# Substitutions in a nanobody designed against an acyl carrier protein

The target was the acyl carrier protein from *Amycolatopsis*.

Target sequence: MSLTVEKIHADVAELLGCDVAELKPETDLTDLGLDSMRIMGLVEQWRADGADTLEFADLAEQPNLGHWTKILTGNAA

Starting nanobody, numbered sequentially like the target: QVQLQESGGGLVQAGGSLRLSCAVSGSSFFILDMDWYRQAPGKQRELVASLDFFGGTKYADSVKGRFTITRDNAKNTVYLQMNSLKPEDTAVYYCHAFALPRRDYRNIANYWGQGTQVTVSS

Modelled complex:
Amino acid sequence: MSLTVEKIHADVAELLGCDVAELKPETDLTDLGLDSMRIMGLVEQWRADGADTLEFADLAEQPNLGHWTKILTGNAA
Amino acid sequence: QVQLQESGGGLVQAGGSLRLSCAVSGSSFFILDMDWYRQAPGKQRELVASLDFFGGTKYADSVKGRFTITRDNAKNTVYLQMNSLKPEDTAVYYCHAFALPRRDYRNIANYWGQGTQVTVSS
Repeated sequence: MSLTVEKIHADVAELLGCDVAELKPETDLTDLGLDSMRIMGLVEQWRADGADTLEFADLAEQPNLGHWTKILTGNAA
Repeated sequence: QVQLQESGGGLVQAGGSLRLSCAVSGSSFFILDMDWYRQAPGKQRELVASLDFFGGTKYADSVKGRFTITRDNAKNTVYLQMNSLKPEDTAVYYCHAFALPRRDYRNIANYWGQGTQVTVSS
């Protein structure tokens, strides 16, 4: 379980080809070019990084970093 | 398993219109993308229109402004509205889907329909 908020932001910025500074928690990532295949890429990557129960629907339901960081950082408490 | 069933093909005069349908059936699947491809005699299969999970669309240059892909989520059906048809649009049209089994988070699968013939006479 090595996923941090910083790693998640960096992975998304790299995937979308944008500056990390453009990634606010509320930004709809589909406005920055996120699509279903890119989400599957992140799911596969982040499963390998320790989020082994992550599903496509978990990310697709709310495609923004505010939601994603909550579900990925183990901050379920 | 996902099954794709195309309908709506046929013979039409140049300048006419057709609407293709692709009905999706199956259990425990999450559909990522749905696309229309076509293959004319002696040519390779080419992408015509694509509809992303989030509603984003893409079109081949040869059909932009004439073809529209849409989806009816309640019916699990994607459509291709084809207007201002030309003889060069004559082809077998195939529905294609990328899908994910909901209980198997690791494998994207490709599904193809059987194809529907569109013939545009001059």

All structures and binding effects were computed, and none was measured.

## Y105E

The substitution Y105E, in the nanobody's CDR3, was predicted to be harmless. The tyrosine had rested against target R47 and E55, hydrogen bonding to E55 and, through its backbone, to R47. Glutamate gave up these interactions and placed a negative charge near that of E55. That so unfavorable an exchange made little difference suggested that position 105 contributed little. The starting design remained the baseline.

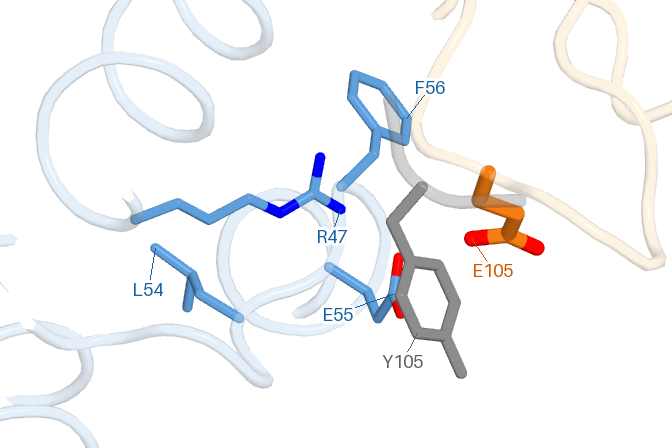
Y105E is shown with the old side chain in gray, the new one in orange and target R47, L54, E55 and F56 in blue. Dashes in these pictures mark polar contacts in a single prediction; the text counts only contacts that most of the models share.

## F53L

In CDR2, F53L had a negative predicted effect and was not retained. The phenylalanine had lain against target F56 and A60, nonpolar residues one helical turn apart. The leucine variant could not be placed reliably on the target, so its contacts were unknown. Leucine preserves hydrophobicity but lacks the flat ring, which may have been needed to fit beside target F56.

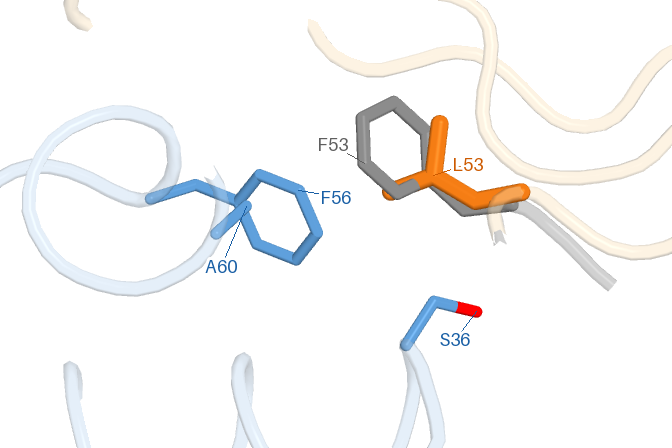
F53L is shown beside target S36, F56 and A60.

## F54Y

F54Y, at the next CDR2 position, was predicted to be harmful, and the baseline was unchanged. The original ring had sat among target T30, D35, I39, A60 and P63, whereas the modelled arrangement with tyrosine was uncertain. Since tyrosine differs only by a hydroxyl group, the site plausibly lacked either room or a hydrogen-bonding partner for that group.

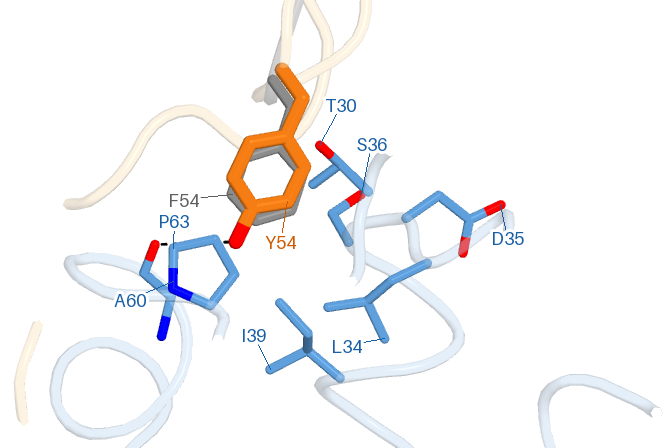
F54Y is shown among target residues including T30, D35, I39, A60 and P63.

## F54L

The predicted effect of F54L was negative, so phenylalanine was kept. No dependable model showed whether leucine could replace the ring's contacts, which had extended from target T30 and D35 to A60 and P63. A shorter, branched side chain would probably struggle to span that surface, implying that nonpolar character alone was insufficient.

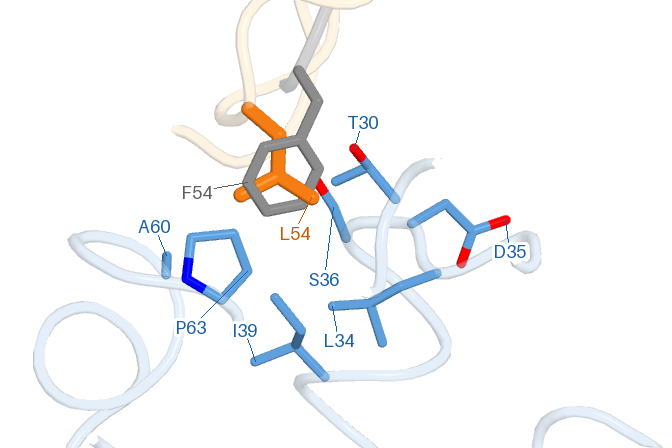
F54L is shown with nearby target residues, including T30, I39, A60 and P63.

## F54M

F54M was predicted to be strongly harmful and was discarded. Methionine is flexible and often adapts to nonpolar sites, yet this variant had no well-defined position on the target. The surface around target I39, A60 and P63 appeared to prefer the rigid, flat phenyl ring, although nothing showed why methionine fared worse than leucine.

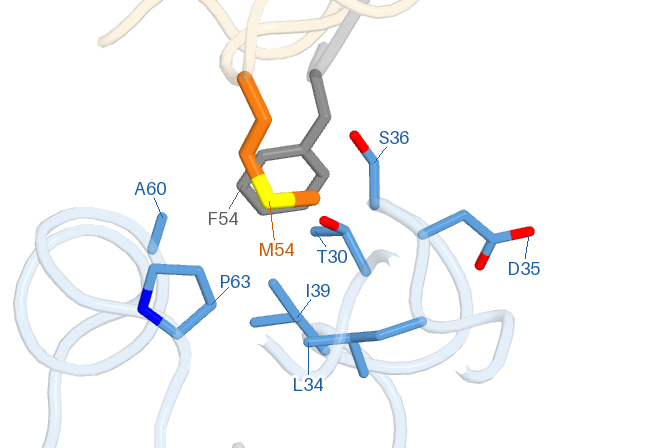
F54M is shown facing target residues that include D35, I39, A60 and P63.

## F53V

For F53V, the predicted effect was negative, and the starting design stayed as the baseline. The complex was too uncertain to reveal what became of the contacts with target F56 and A60. Valine is short and branches next to the backbone, so it may have fallen short of that helix. Neither smaller aliphatic residue had adequately replaced the ring.

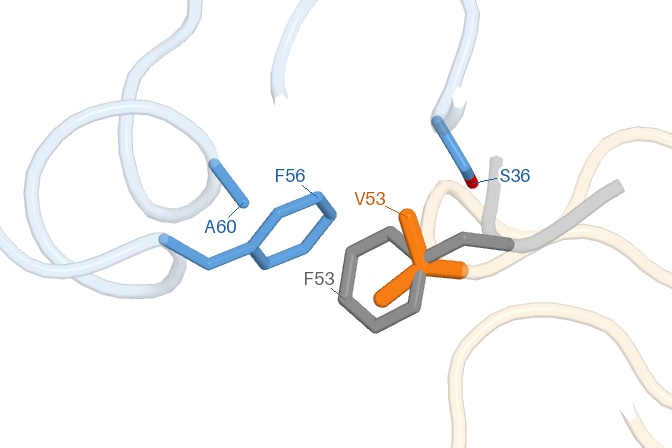
F53V is shown next to target S36, F56 and A60.

## F98R

The CDR3 substitution F98R was predicted to be strongly helpful. Both side chains lay against target M37. Elsewhere, nanobody D33 lost its hydrogen bond to target S36, and nanobody Y105 lost its backbone hydrogen bond to target R47 and its packing against E55.

These contacts did not explain the gain. Arginine can pack through its aliphatic stem while carrying a positive charge, which may have suited this acidic target, but it formed no salt bridge in the model. The F98R design became the baseline.

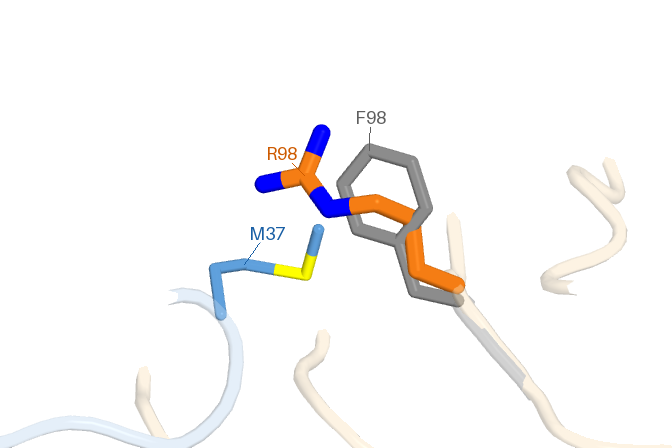
F98R is shown alongside target M37.

## I108P

On the F98R baseline, I108P had a large negative predicted effect and was dropped. This CDR3 isoleucine had covered target M37 and M40, whereas proline only grazed M40. Losing nonpolar contact with the methionines was a likely cause. Proline also restricts the backbone and removes its amide hydrogen, so the loop's shape may have suffered as well.

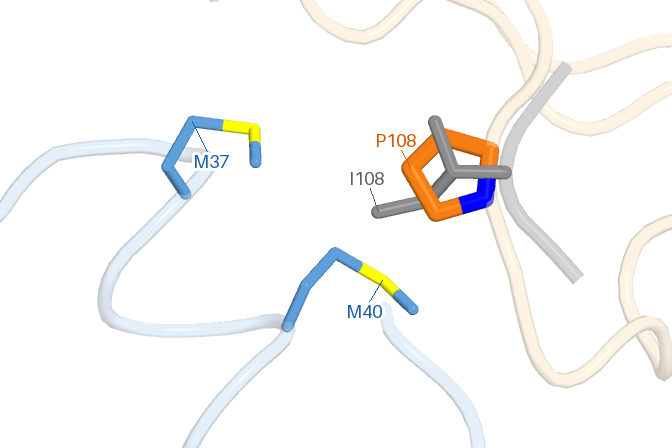
I108P is shown with target M37 and M40.

## F53L with R98 present

When repeated on the F98R baseline, F53L was predicted to be very harmful, and phenylalanine again stayed. This time leucine could be modelled, and it touched target F56 just as phenylalanine did in the baseline. The identity of the partner therefore did not explain the loss. Contact between aromatic rings may have offered a fit that leucine could not reproduce.

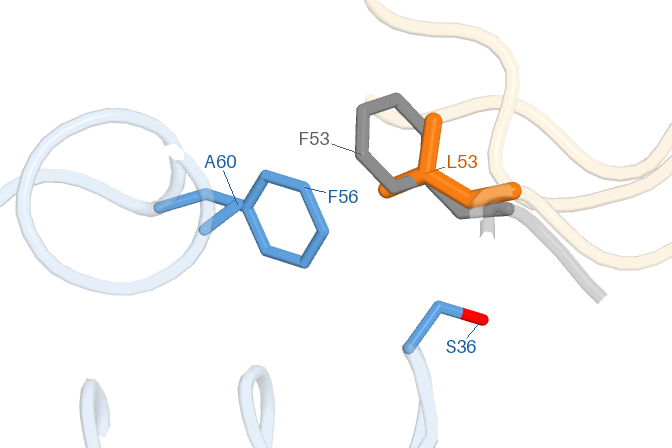
F53L is shown in close-up with target S36, F56 and A60.

## D52Y

D52Y, in the nanobody's CDR2, was predicted to be strongly harmful and was not carried forward. The aspartate had fitted against target D35 and S36, hydrogen bonding to both the side chain and the backbone of S36. Tyrosine removed a close approach of negative charges at D35, but yielded no trustworthy arrangement of the complex. The compact hydrogen-bonding group apparently mattered more than any repulsion, and a bulky ring may not have fitted.

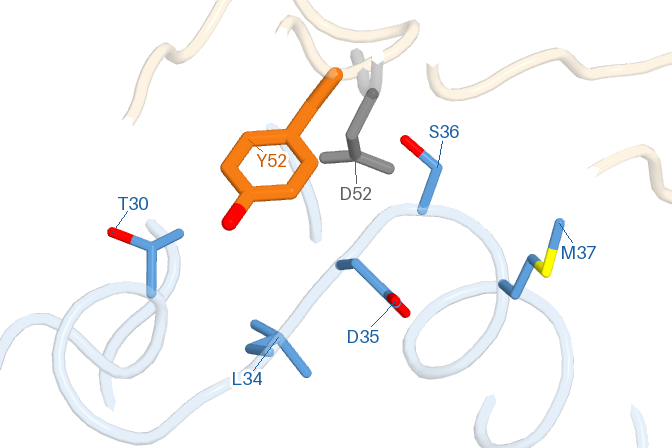
Nanobody D52Y is shown near target T30, L34, D35, S36 and M37.

## Y105K

The Y105K trial gave a negative predicted effect, leaving the baseline as it was. Tyrosine had by now only brushed target R47, while lysine made a backbone hydrogen bond to R47 and lay against target E55. These added contacts did not account for the result. Lysine formed no salt bridge with E55, a reminder that opposite charges placed together need not improve a design.

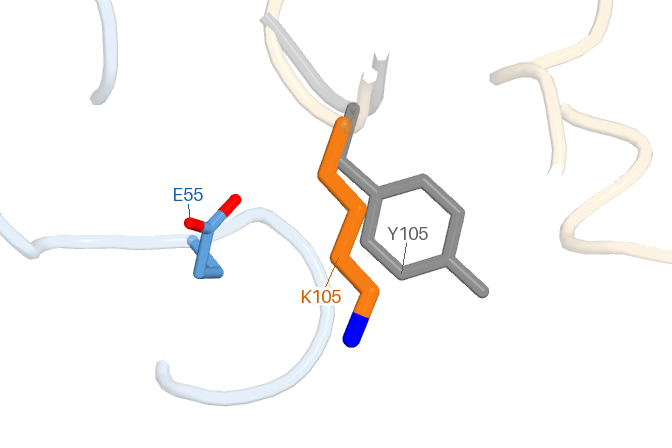
Y105K is shown beside target E55.

## F53W

F53W was predicted to be harmful and was set aside. Tryptophan kept the contact with target F56 and also reached A60, which phenylalanine did not in this baseline. Wider coverage thus brought no benefit. Taken with the leucine and valine trials, this suggested that the site favored the particular size and shape of phenylalanine.

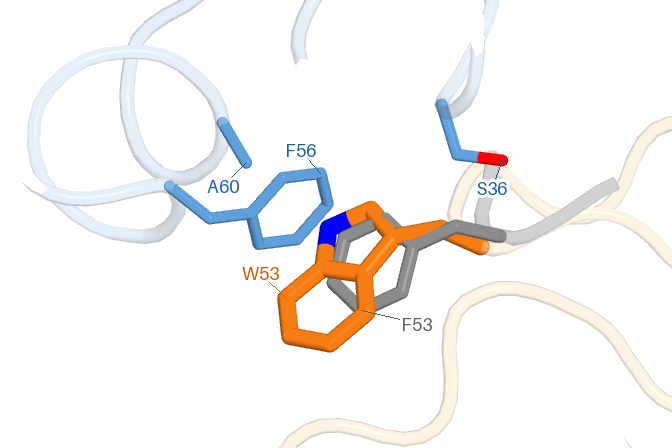
F53W is shown against target S36, F56 and A60.

## F54W

With F54W, the predicted effect was strongly negative, and the baseline stood. Phenylalanine had contacted target T30, D35, I39 and A60, but the tryptophan variant could not be positioned with confidence. Its fused rings may have been too large. Larger aromatic and nonaromatic replacements had all fared poorly, consistent with a site closely matched to a plain phenyl ring.

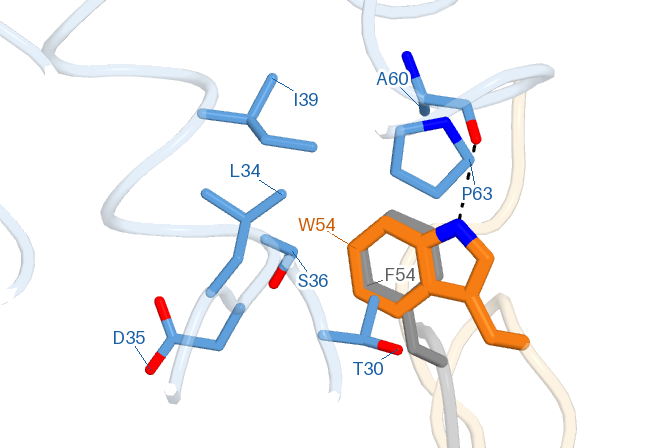
F54W is shown amid target residues including T30, D35, I39 and A60.

## D33I

In CDR1, D33I was predicted to be helpful. The aspartate, which had lost its hydrogen bond when F98R was introduced, made only marginal contact with target S36 and M37. Isoleucine settled against M37, while nanobody R98 ceased to pack there. The gain probably came from replacing an underused charge with a nonpolar partner for methionine. F98R/D33I became the baseline.

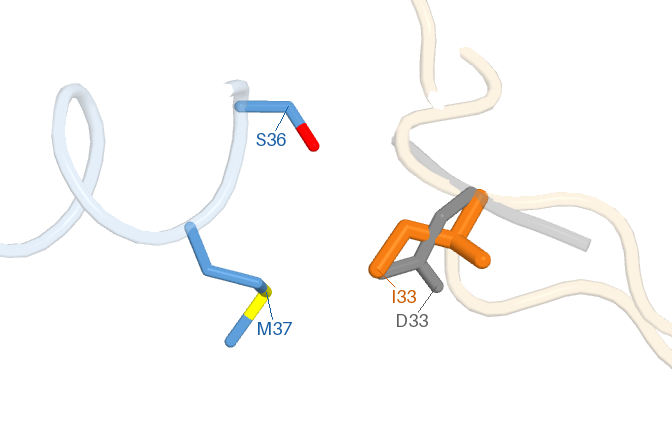
D33I is shown with target S36 and M37.

## A99L

A99L, in CDR3, had an essentially neutral predicted effect and was not adopted. Neither alanine nor leucine made persistent contact with the target. Elsewhere, nanobody Y105 regained its backbone hydrogen bond to target R47, while nanobody L32 and F54 lost their packing against target M40 and P63, respectively. The extra bulk seemed to shift the interface indirectly without net benefit.

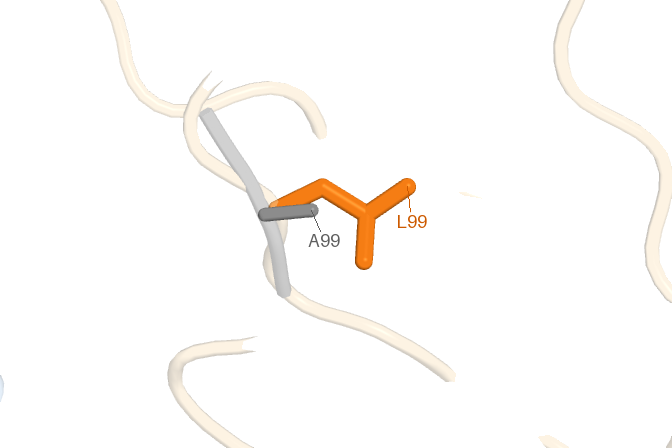
A99L is shown with no target residue near enough to be drawn.

## I108E

I108E was predicted to be severely harmful, so isoleucine was retained. It had rested on target M37, whereas glutamate made only glancing contact with target M40. Nanobody R98 returned to M37, evidently without compensating. As with proline, the loss of packing suggested that this position needed a hydrophobic side chain able to reach the methionines, which offer little to a carboxylate.

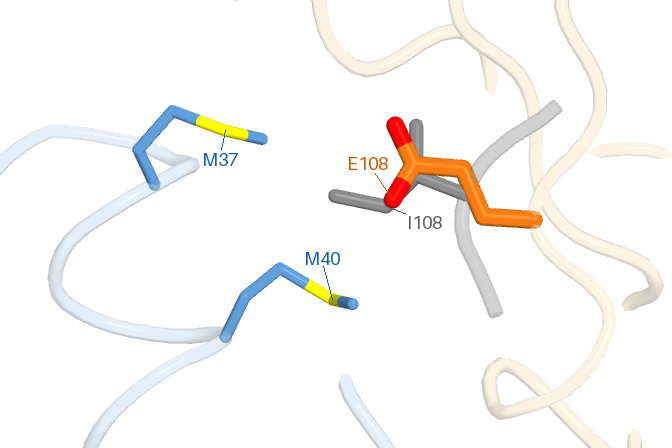
I108E is shown next to target M37 and M40.

## Y105H

The substitution Y105H was predicted to be harmless, and the baseline kept its tyrosine. In place of a faint contact with target R47, histidine lay against target E55 and hydrogen bonded to it, while nanobody L32 lost its packing against target M40. These changes may have offset each other. As with lysine, engaging E55 from this position brought no improvement.

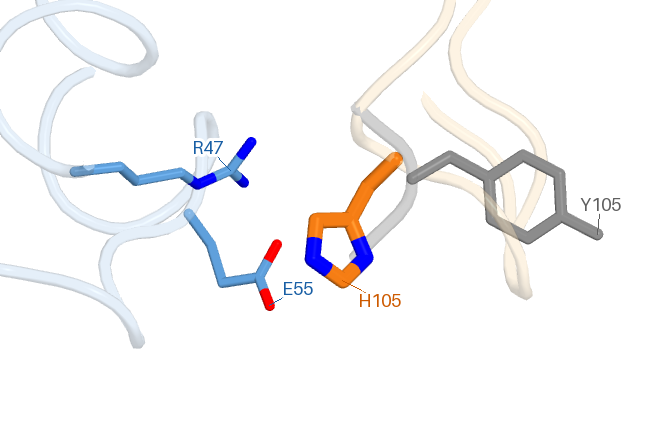
Y105H is shown alongside target R47 and E55.

## L32P

In CDR1, the predicted effect of L32P was strongly negative, and leucine was kept. Proline preserved the backbone hydrogen bond to target S36 and the contacts with M40 and F56, but no longer packed against S36. Nanobody D52 lost its packing against target D35, and nanobody F53 gained a backbone hydrogen bond to S36. At target R47, packing passed from nanobody R106 to Y105. Such scattered changes suggested that proline's constrained backbone had altered how the loops sat on the target.

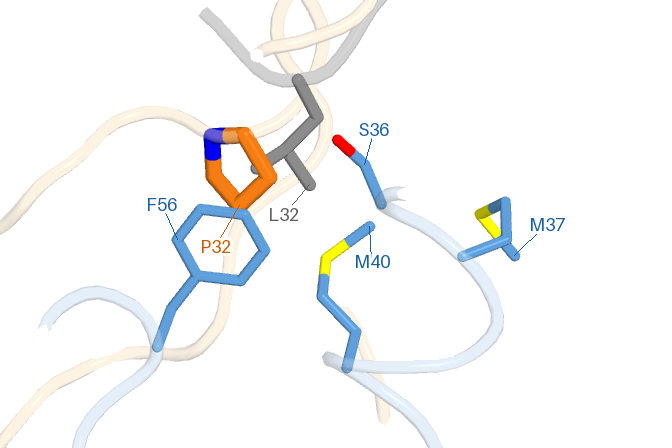
L32P is shown among target S36, M37, M40 and F56.

## F30I

F30I, also in CDR1, was predicted to be helpful and was carried forward. Phenylalanine had leaned on target A57, whereas isoleucine contacted the neighboring F56. That ring offers more nonpolar surface than an alanine methyl group and was already a partner of nanobody L32. The smaller side chain may therefore have helped by joining an existing hydrophobic cluster.

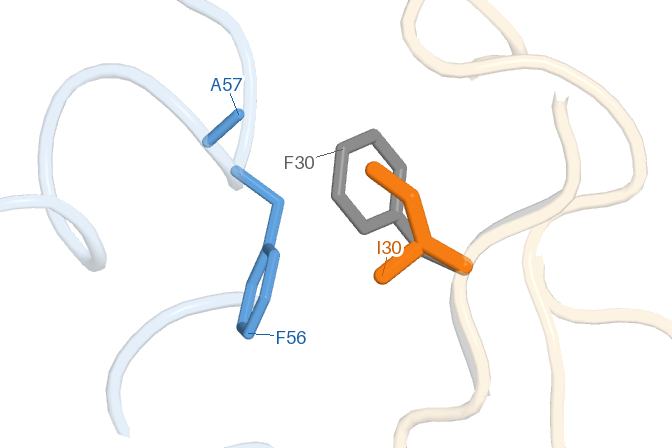
F30I is shown beside target F56 and A57.

## F30I/D33I/F98R

The best design overall carried F30I/D33I/F98R. Its predicted binding was far better than that of the starting nanobody, and its interface was modelled with confidence.

Final sequence: QVQLQESGGGLVQAGGSLRLSCAVSGSSFIILIMDWYRQAPGKQRELVASLDFFGGTKYADSVKGRFTITRDNAKNTVYLQMNSLKPEDTAVYYCHARALPRRDYRNIANYWGQGTQVTVSS

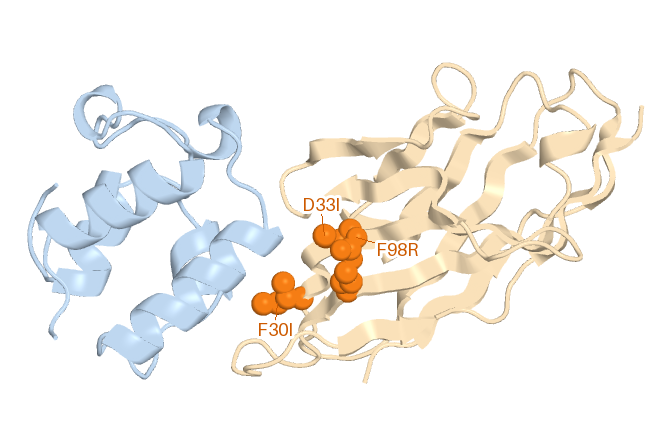
The whole final complex is shown with the target in pale blue, the nanobody in pale orange and the side chains of F30I/D33I/F98R as orange spheres.

The predictions favored a binder that covered the target's nonpolar helical surface with closely fitting side chains. Nanobody I30, L32, F53 and L100 gathered around target F56, while L32, I33, L100 and I108 between them covered target M37 and M40. Isoleucine suited binder positions 30, 33 and 108. Phenylalanine was preferred to every alternative tried at 53 and 54, with the latter spanning target T30, D35, S36, I39, A60 and P63.

Among polar residues, the predictions favored arginine over phenylalanine at binder position 98, possibly for its charge, and a compact aspartate at 52, hydrogen bonded to target S36. In the final model, nanobody R103 also formed salt bridges with target E55 and D58, and nanobody R106 hydrogen bonded to the backbone of the target's D52 while lying against its like-charged R47. Neither of these arginines, nor L100, was tested by substitution.

The changes tried at binder positions 99 and 105 offered no gain, and lysine at 105 was unfavorable. Above all, the predictions favored avoiding proline at 32 or 108, a negative charge facing the methionines at 33 or 108, a bulky ring at 52, and replacement of the phenylalanines at 53 and 54.